# Shaping a minibinder against a DUF6036 protein

The target was a DUF6036 domain-containing protein from Saprospiraceae: MNIFLPDHTEILKAFNDHEVEYILIGGYAVIFHGYDRTTGDMDIWLKPDNENKLKIIVALGEVGYDDESLDELNNFDFTTAVMFYLGLEPQKIEFITKLSLLNFDESNARKTFCHIDDEFKVPVLHFNDLILSKFNTGRTKDKADIEELQKIKNRKDNQ

The starting design was a minibinder of 64 residues: KKEGRYPFYAEEEAKRLLKRLGIKTPEDVEKVAENFEEYKEEFKEEMGFEPLGKSDFEKLVIFL

Co-folded model of the target and the binder:
């Protein structure tokens, strides 16, 4: 069962092929962990280093993104907090290098996987880290996500 | 040929804007975002692109 749009799938396969280090977060991660709701953008947390940046640029070039956009991306220091978008609704993808309260290497060690098929899997933020990523953001949607995810955990704990 | 909007938020610029506007908490970000019309010029000066609305300011929470 593939929950991704075709344009999303194309980018994620290219990321996997080029060994880009990333973690699926946000609404898609919430859906993966069992809260079936609508979501907008796909949200991706990128390893915050410049070696990973270069892999990302190569992967996006393979997908067909234009040289001017890739040159602009290359000017940013991925060891710092950066956020950018690709595409437009409904295919928009948001990329960040920093999540509050979380460290990439630690979350990457805890990640799980969404297995789309035998050859395509997507790393997904661990359940507990997903809750932390939404904690104290001030957004009503994030509070609702936390509440529903905690209900899911409570049901599992009572079995 | 794939194209899209590429607004970039970089740490140094975002933190200068946060400091300039006195933003220290997520609640401060929310207050500024609700009144974003008052802060458009400051945003453009620090971030280098024109904010279109409230959501562009809300994203500053990432840089706290």
């Amino acid at each position: 069962m593939n929950i991704f749009l075709p344009d999303h799938t194309e980018i994620l396969k290219a990321f996997n092929d080029h060994e880009v280090e990333y973690i699926l977060i946000g609404g898609y991660a919430v859906i993966f962990h069992g809260y079936d709701r609508t979501t907008g953008d796909m949200d991706i947390w990128l390893k915050p280093d410049n070696e990973n940046k270069l892999k990302i640029i190569v992967a996006l070039g393979e997908v067909g993104y234009d040289d001017e956009s890739l040159d602009e991306l290359n000017n940013f220091d991925f060891t710092t907090a950066v956020m950018f978008y690709l595409g437009l609704e409904p295919q928009k993808i948001e990329f960040i290098t920093k999540l509050s309260l979380l460290n990439f290497d630690e979350s990457n060690a805890r990640k799980t996987f969404c297995h789309i098929d035998d050859e395509f899997k997507v790393p997904v933020l661990h359940f507990n880290d997903l809750i932390l990523s939404k904690f104290n953001t001030g957004r009503t949607k994030d509070k609702a996500d936390i509440e529903e995810l905690q209900k899911i955990k409570n049901r599992k704990d009572n079995q | 040929k794939k194209e899209g909007r590429y607004p970039f938020y970089a740490e140094e610029e975002a933190k200068r804007l946060l400091k300039r506007l006195g933003i220290k908490t997520p609640e401060d970000v929310e207050k500024v975002a609700e009144n974003f019309e008052e802060y458009k010029e400051e945003f453009k000066e620090e971030m280098g692109f024109e904010p279109l609305g409230k959501s562009d300011f809300e994203k500053l929470v990432i840089f706290l």

The site centered on the target's strand from V82 to L86 and the neighboring helix carrying S69, E72 and L73. The binder laid its own first strand alongside, with its N-terminal loop reaching toward the target's G64 and Y65.

Every structure and change in binding here came from computation, not experiment. At each step, a script mutated the template, meaning the best design so far. Mutated positions always belong to the binder, and the residues they touched belong to the target.

## Step 1

We began with K to N at position 2, Y to R at 9 and E to Q at 11. K2 had formed a salt bridge with E10, while Y9 and E11 made backbone hydrogen bonds with M83 and A81.

The variant ranked worse. It had no reliable pose, perhaps because several anchors changed at once.

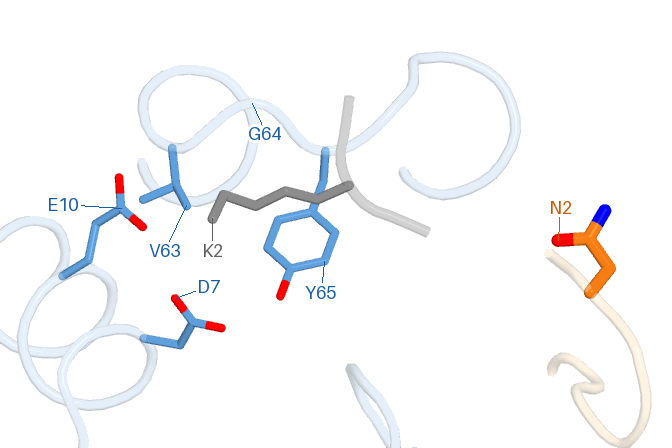
K to N at position 2, overlaid on the earlier pose near E10 and Y65, with the old side chain gray, the new one orange and target residues blue. Only one of the repeated predictions is pictured each time, with dashes for its possible hydrogen bonds; the description keeps to bonds found in a majority of the models.

## Step 2

Next came K to S at position 2, R to E at 5 and F to L at 8. K2 had held E10, R5 had grazed Y85 to G87, and F8 had rested against E72, L73, F76 and F84.

These mutations were predicted to be neutral, so the template stayed. S2 lost the salt bridge and L8 lost L73, but the binder's I62 settled onto M83, possibly compensating.

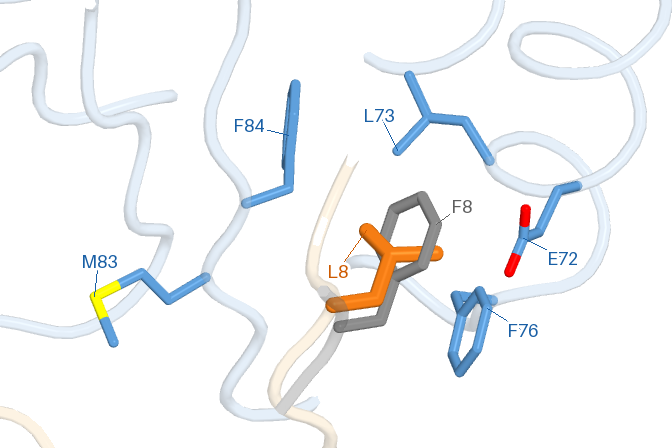
F to L at position 8, beside L73, F76 and F84.

## Step 3

This step combined K to M at position 2, Y to L at 9 and E to Q at 11, replacing the partners of E10, M83 and A81.

The predicted effect was negative, with no trustworthy pose. Hydrophobic replacements at positions 2 and 9 apparently could not rescue this combination.

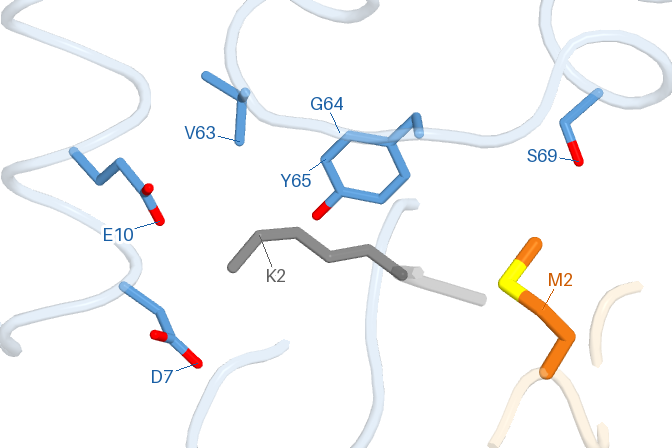
K to M at position 2, overlaid on the earlier pose near E10, V63 and Y65.

## Step 4

The mutations were Y to F at positions 6 and 9, and I to N at 62. Y6 had lain against S69 and L86, Y9 against M83, and I62 only lightly against M83 and its surroundings.

Predicted binding was essentially unchanged, and the template stayed. F6 added F84, while F9 kept its backbone bond and added Y85, suggesting that neither hydroxyl was essential.

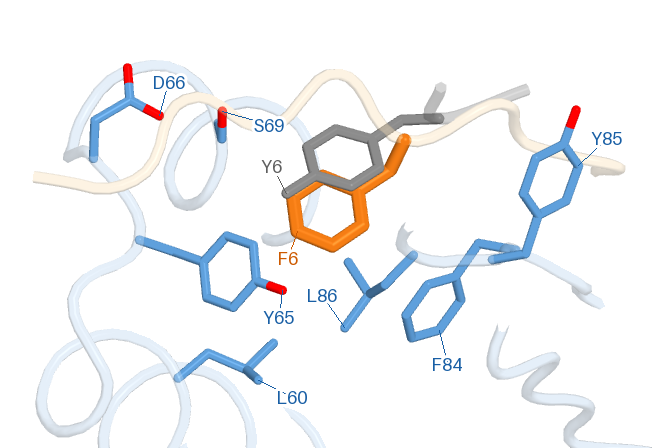
Y to F at position 6, near S69, F84 and L86.

## Step 5

Here we had E to A at position 3, L to R at 52 and V to W at 61. E3 had brushed D66, V61 had brushed S100, and L52 had no lasting contact.

The variant was predicted to bind more tightly and became the template. W61 reached T137 and R139, while A3 and R52 made only glancing contacts. The broad indole ring plausibly extended the interface, though it was not tested alone.

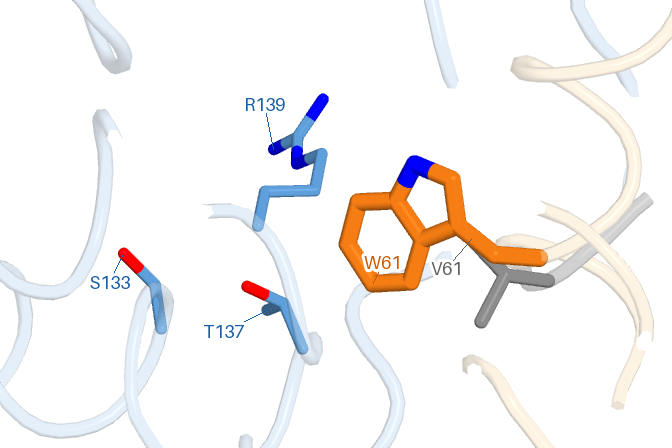
V to W at position 61, near T137 and R139.

## Step 6

The script introduced R to M at position 5, A to W at 10 and E to L at 11. R5 had been free of the target, A10 had touched F76, and E11 had bonded to A81.

A large predicted loss followed, without a dependable pose. Tryptophan may have been too bulky beside F76, and the loss of E11 may have contributed.

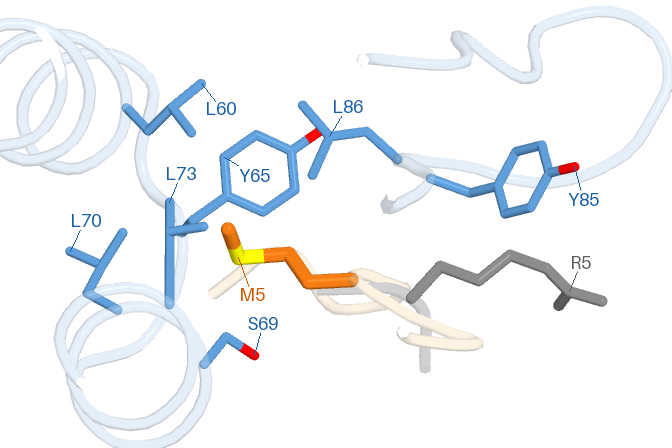
R to M at position 5, near Y65, S69 and L86.

## Step 7

Then came R to K at position 5, Y to F at 6 and E to F at 11. R5 had no stable partner, Y6 had skimmed S69 and E72, and E11 had touched T80 and A81.

This design ranked worse. F6 nestled against S69, F84 and L86, but F11 lost T80 and the side-chain hydrogen bond to A81, which may have mattered more.

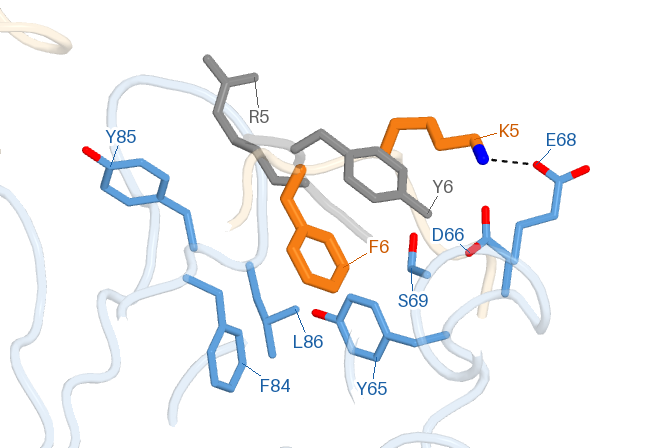
Y to F at position 6 and R to K at 5, near S69, F84 and L86.

## Step 8

This variant carried R to K at position 5, F to S at 8 and E to R at 11. R5 had been unengaged, F8 had covered L73, F76 and F84, and E11 had held A81.

It was predicted to bind far more weakly, and its pose was uncertain. Serine probably left the hydrophobic patch unfilled, while arginine reversed a charge near the target's K98.

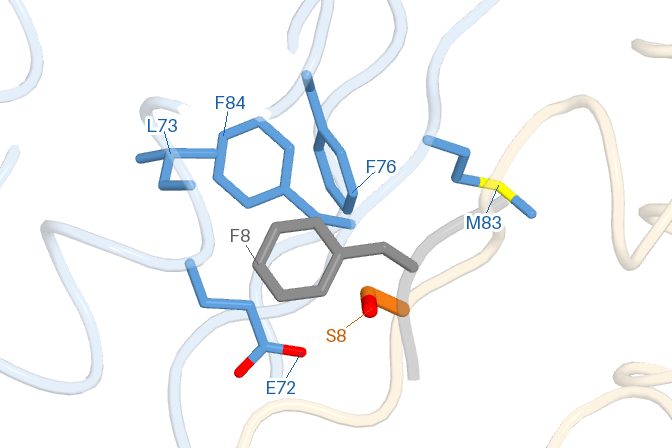
F to S at position 8, beside L73, F76 and F84.

## Step 9

The mutations were K to H at position 1, R to Y at 5 and F to Y at 8. K1 had leaned on D66, R5 had no regular contact, and F8 had occupied the patch around F76.

Together they were predicted to be deleterious. H1 and Y8 kept the same neighbors, Y5 made only faint contacts, and the binder's G4 lost a hydrogen bond to S69. The added hydroxyl at position 8 may have suited its oily surroundings poorly.

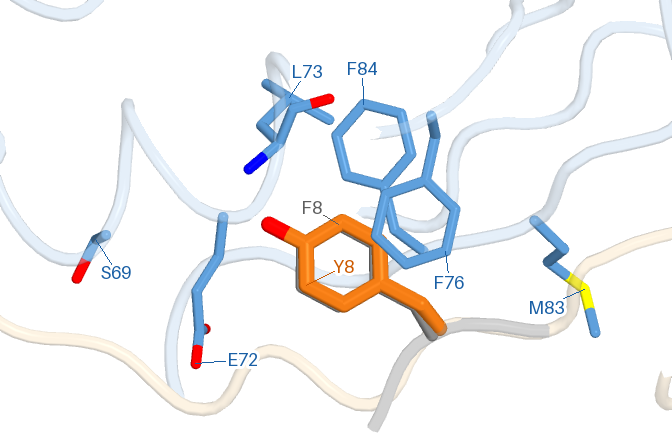
F to Y at position 8, among E72, L73, F76 and F84.

## Step 10

Next were R to Y at position 5, P to G at 7 and F to I at 8. R5 had been idle, P7 had grazed M83 to Y85, and F8 had met E72, L73, F76 and F84.

The result was a predicted gain and a new template. I8 kept all those partners, while Y5 hydrogen-bonded to E72 and the backbone of S69 and L73. Since Y5 had done little in step 9, the changes beside it may have let it settle.

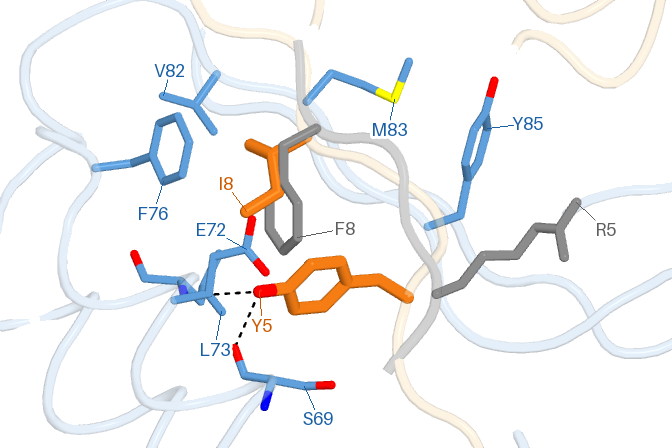
F to I at position 8 and R to Y at 5, near S69, E72, L73 and F76.

## Step 11

We then had A to E at position 3, Y to R at 5 and A to P at 10. A3 had skimmed Y65, Y5 had gripped the helix around E72, and A10 had touched F76.

The variant ranked worse. P10 still met F76 and E3 found no partner, while R5 turned toward Y85, G87 and L88. Giving up the helix contacts was a possible cost.

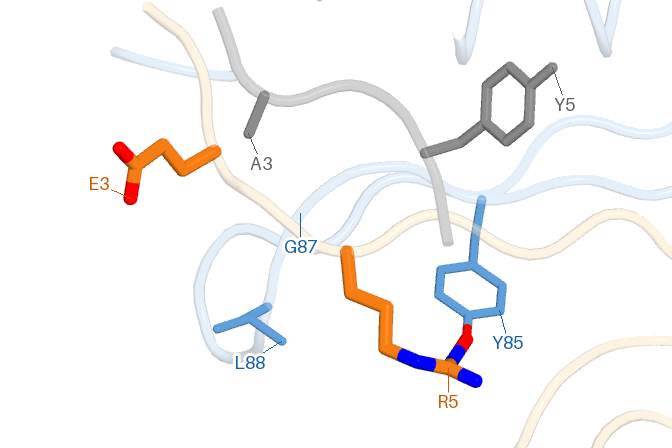
Y to R at position 5 and A to E at 3, near Y85, G87 and L88, with the old binder overlaid on the new pose.

## Step 12

This step brought Y to L at position 6, A to P at 10 and K to H at 59. Y6 had only brushed Y85, A10 had met F76, and K59 had lain on M83 and Y85, forming a salt bridge with E94.

The design was predicted to bind much more tightly and became the template. L6 packed against S69, E72, L73, F84 and L86, as the binder's Y5 moved from the helix to G87. P10 kept F76, H59 kept its neighbors without the salt bridge, and the binder's K1 paired with D67. Leucine filling the groove between helix and strand was a likely contributor, though no variant isolated it.

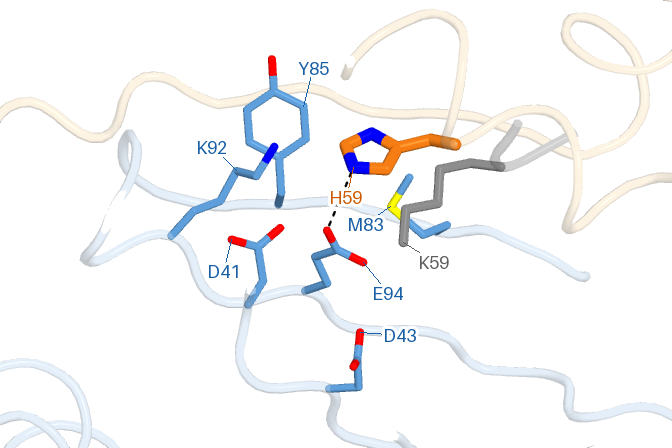
K to H at position 59, near M83, Y85 and E94.

## Step 13

The script made K to T at position 1, Y to F at 5 and E to A at 11. K1 and E11 had formed salt bridges with D67 and K98, and Y5 had rested on G87 and L88.

The predicted effect was strongly negative, and no convincing pose emerged. Removing both charge pairs was a plausible cause.

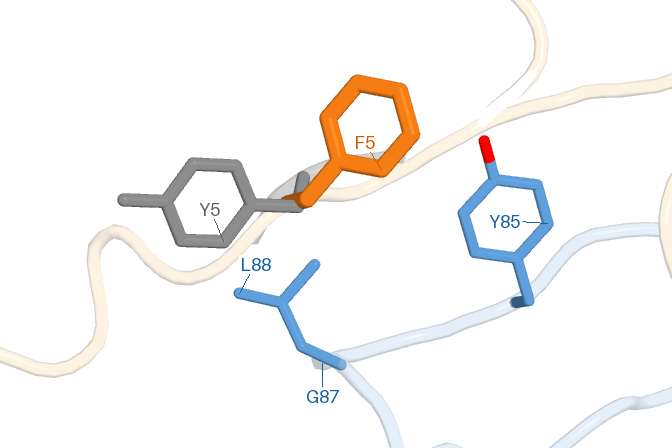
Y to F at position 5, near Y85, G87 and L88.

## Step 14

Next came K to S at position 2, Y to F at 9 and S to D at 55. K2 had bound E10 and the V63 to D66 stretch, Y9 had covered M83 and Y85, and S55 had grazed K92.

Weaker binding was predicted. F9 preserved its contacts, but S2 disengaged and D55 sat near the like-charged E89. Serine had been tolerated in step 2, so either repulsion or a greater reliance on K2 in this template could explain the loss.

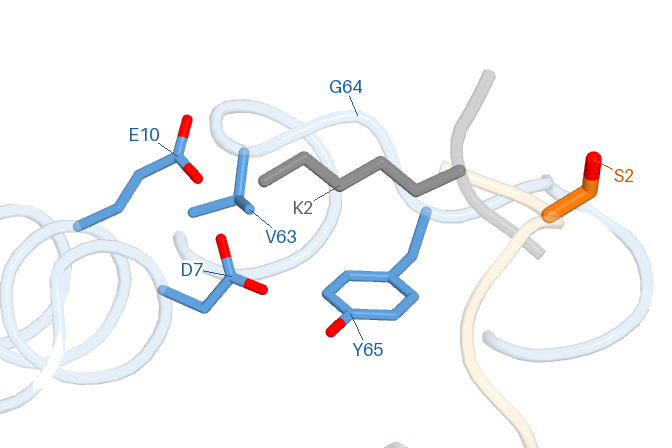
K to S at position 2, near E10, G64 and Y65.

## Step 15

The mutations were M to F at position 47, G to S at 53 and I to E at 62. Only I62 had consistently touched the target, at M83.

This variant ranked far worse. E62 still met M83, and the others remained out of contact, so the contacts did not explain it. A charge against methionine, or strain within the binder, might have been responsible.

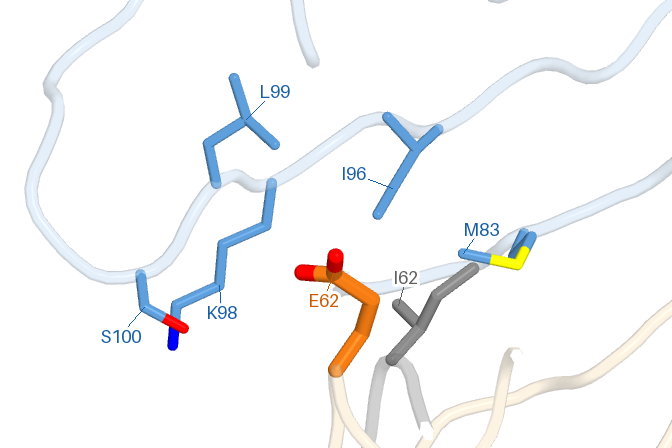
I to E at position 62, near M83, I96 and K98.

## Step 16

Here we had K to F at position 1, Y to V at 9 and H to F at 59. K1 had paired with D67, Y9 and H59 had shared M83 and Y85, and H59 had also met E94.

The set was predicted to be highly deleterious, with no credible pose. As in steps 1 and 3, losing the ring at position 9 may have hurt, here alongside a lost salt bridge.

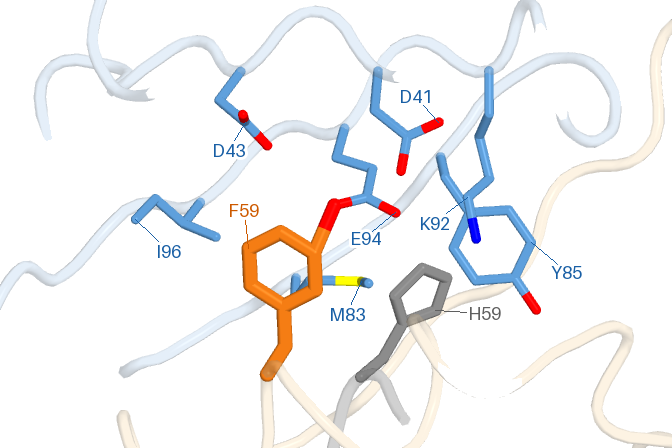
H to F at position 59, near M83, Y85 and E94.

## Step 17

This step paired I to L at position 8 with S to H at 55 and W to Y at 61. I8 had filled the patch around F76, S55 had brushed K92, and W61 had met T137 and R139.

A predicted loss resulted. Y61 kept its partners and H55 had none, but L8 let go of L73 and F84, and the binder's E11 lost its salt bridge. Leucine had also missed L73 in step 2, suggesting a less complete fit.

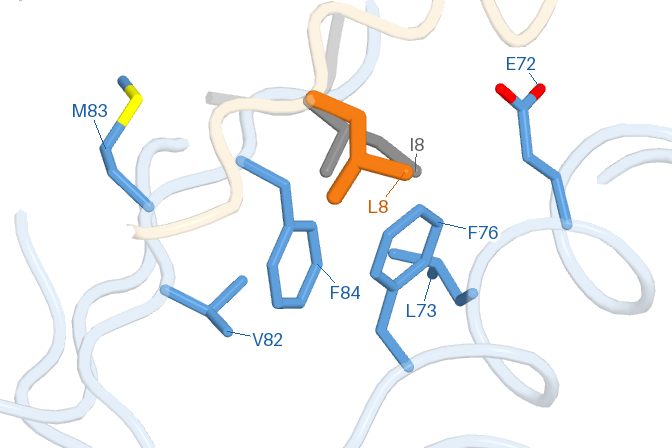
I to L at position 8, beside L73, F76 and F84.

## Step 18

Then came K to E at position 1, D to N at 56 and I to V at 62. K1 had engaged D66 and D67, D56 had hydrogen-bonded to Y85, and I62 had touched M83.

Predicted binding was much weaker. N56 kept its hydrogen bond, but V62 fell short of M83, E1 lost the salt bridge, and the binder's loop shed backbone bonds to D66. Placing glutamate beside two aspartates probably contributed.

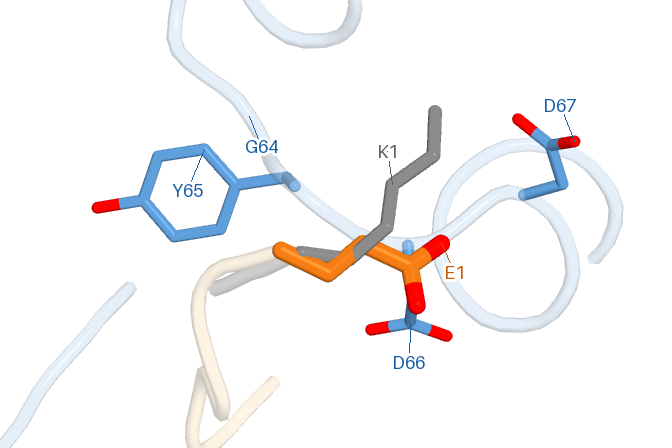
K to E at position 1, beside D66 and D67.

## Step 19

The script introduced G to I at position 4, P to L at 10 and W to A at 61. G4 had made backbone bonds with D66 and G87, P10 had touched F76, and W61 had covered T137 and R139.

The variant ranked far worse. I4 packed against Y65, S69, L70 and L86 but lost those bonds, L10 kept F76, and A61 touched nothing consistently. The new packing apparently could not repay these losses.

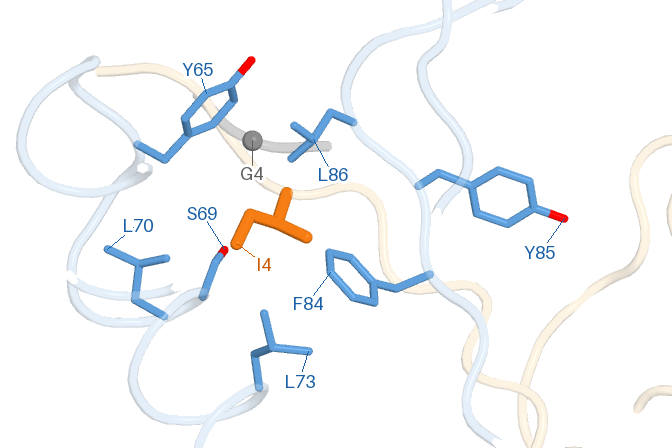
G to I at position 4, near Y65, S69, L70 and L86.

## What the predictions favor

The best design came from step 12, carried the mutations of steps 5 and 10, and ranked far better than the start, with a confidently modelled interface: KKAGYLGIYPEEEAKRLLKRLGIKTPEDVEKVAENFEEYKEEFKEEMGFEPRGKSDFEHLWIFL

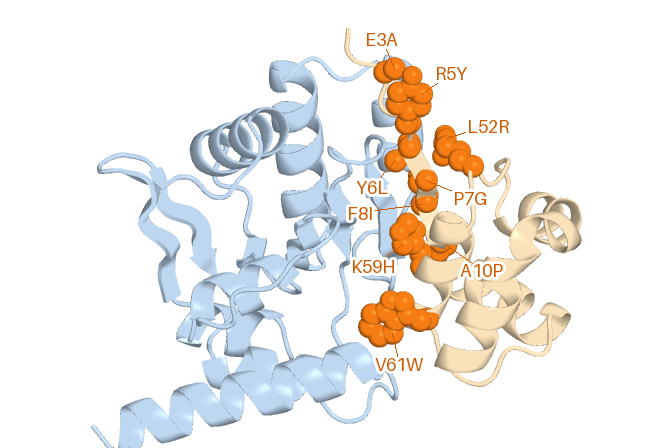
The final complex, with the target pale blue, the binder pale orange and the side chains that differ from the start as orange spheres.

Because mutations came in groups, each preference is an inference. The predictions favored a binder strand paired with the target's backbone, through binder positions 7, 9 and 11 to Y85, M83 and A81. Along it, they favored leucine at 6 and isoleucine at 8 against the target's L73 and F84, an aromatic ring at 9, and a compact residue at 10 beside F76.

Around that core, they favored lysines at binder positions 1 and 2 for the target's D67 and E10, glycine at 4, and glutamate at 11 for K98. Farther along, the binder's R52, D56, H59 and I62 gathered around the target's Y85 and M83, while W61 reached T137 and R139.

The predictions argued against a polar group at binder position 8, a nonaromatic residue at 9, bulk at 4 or 10, any tested replacement of K1 or E11, and acidic side chains facing the target's D66, D67 or E89.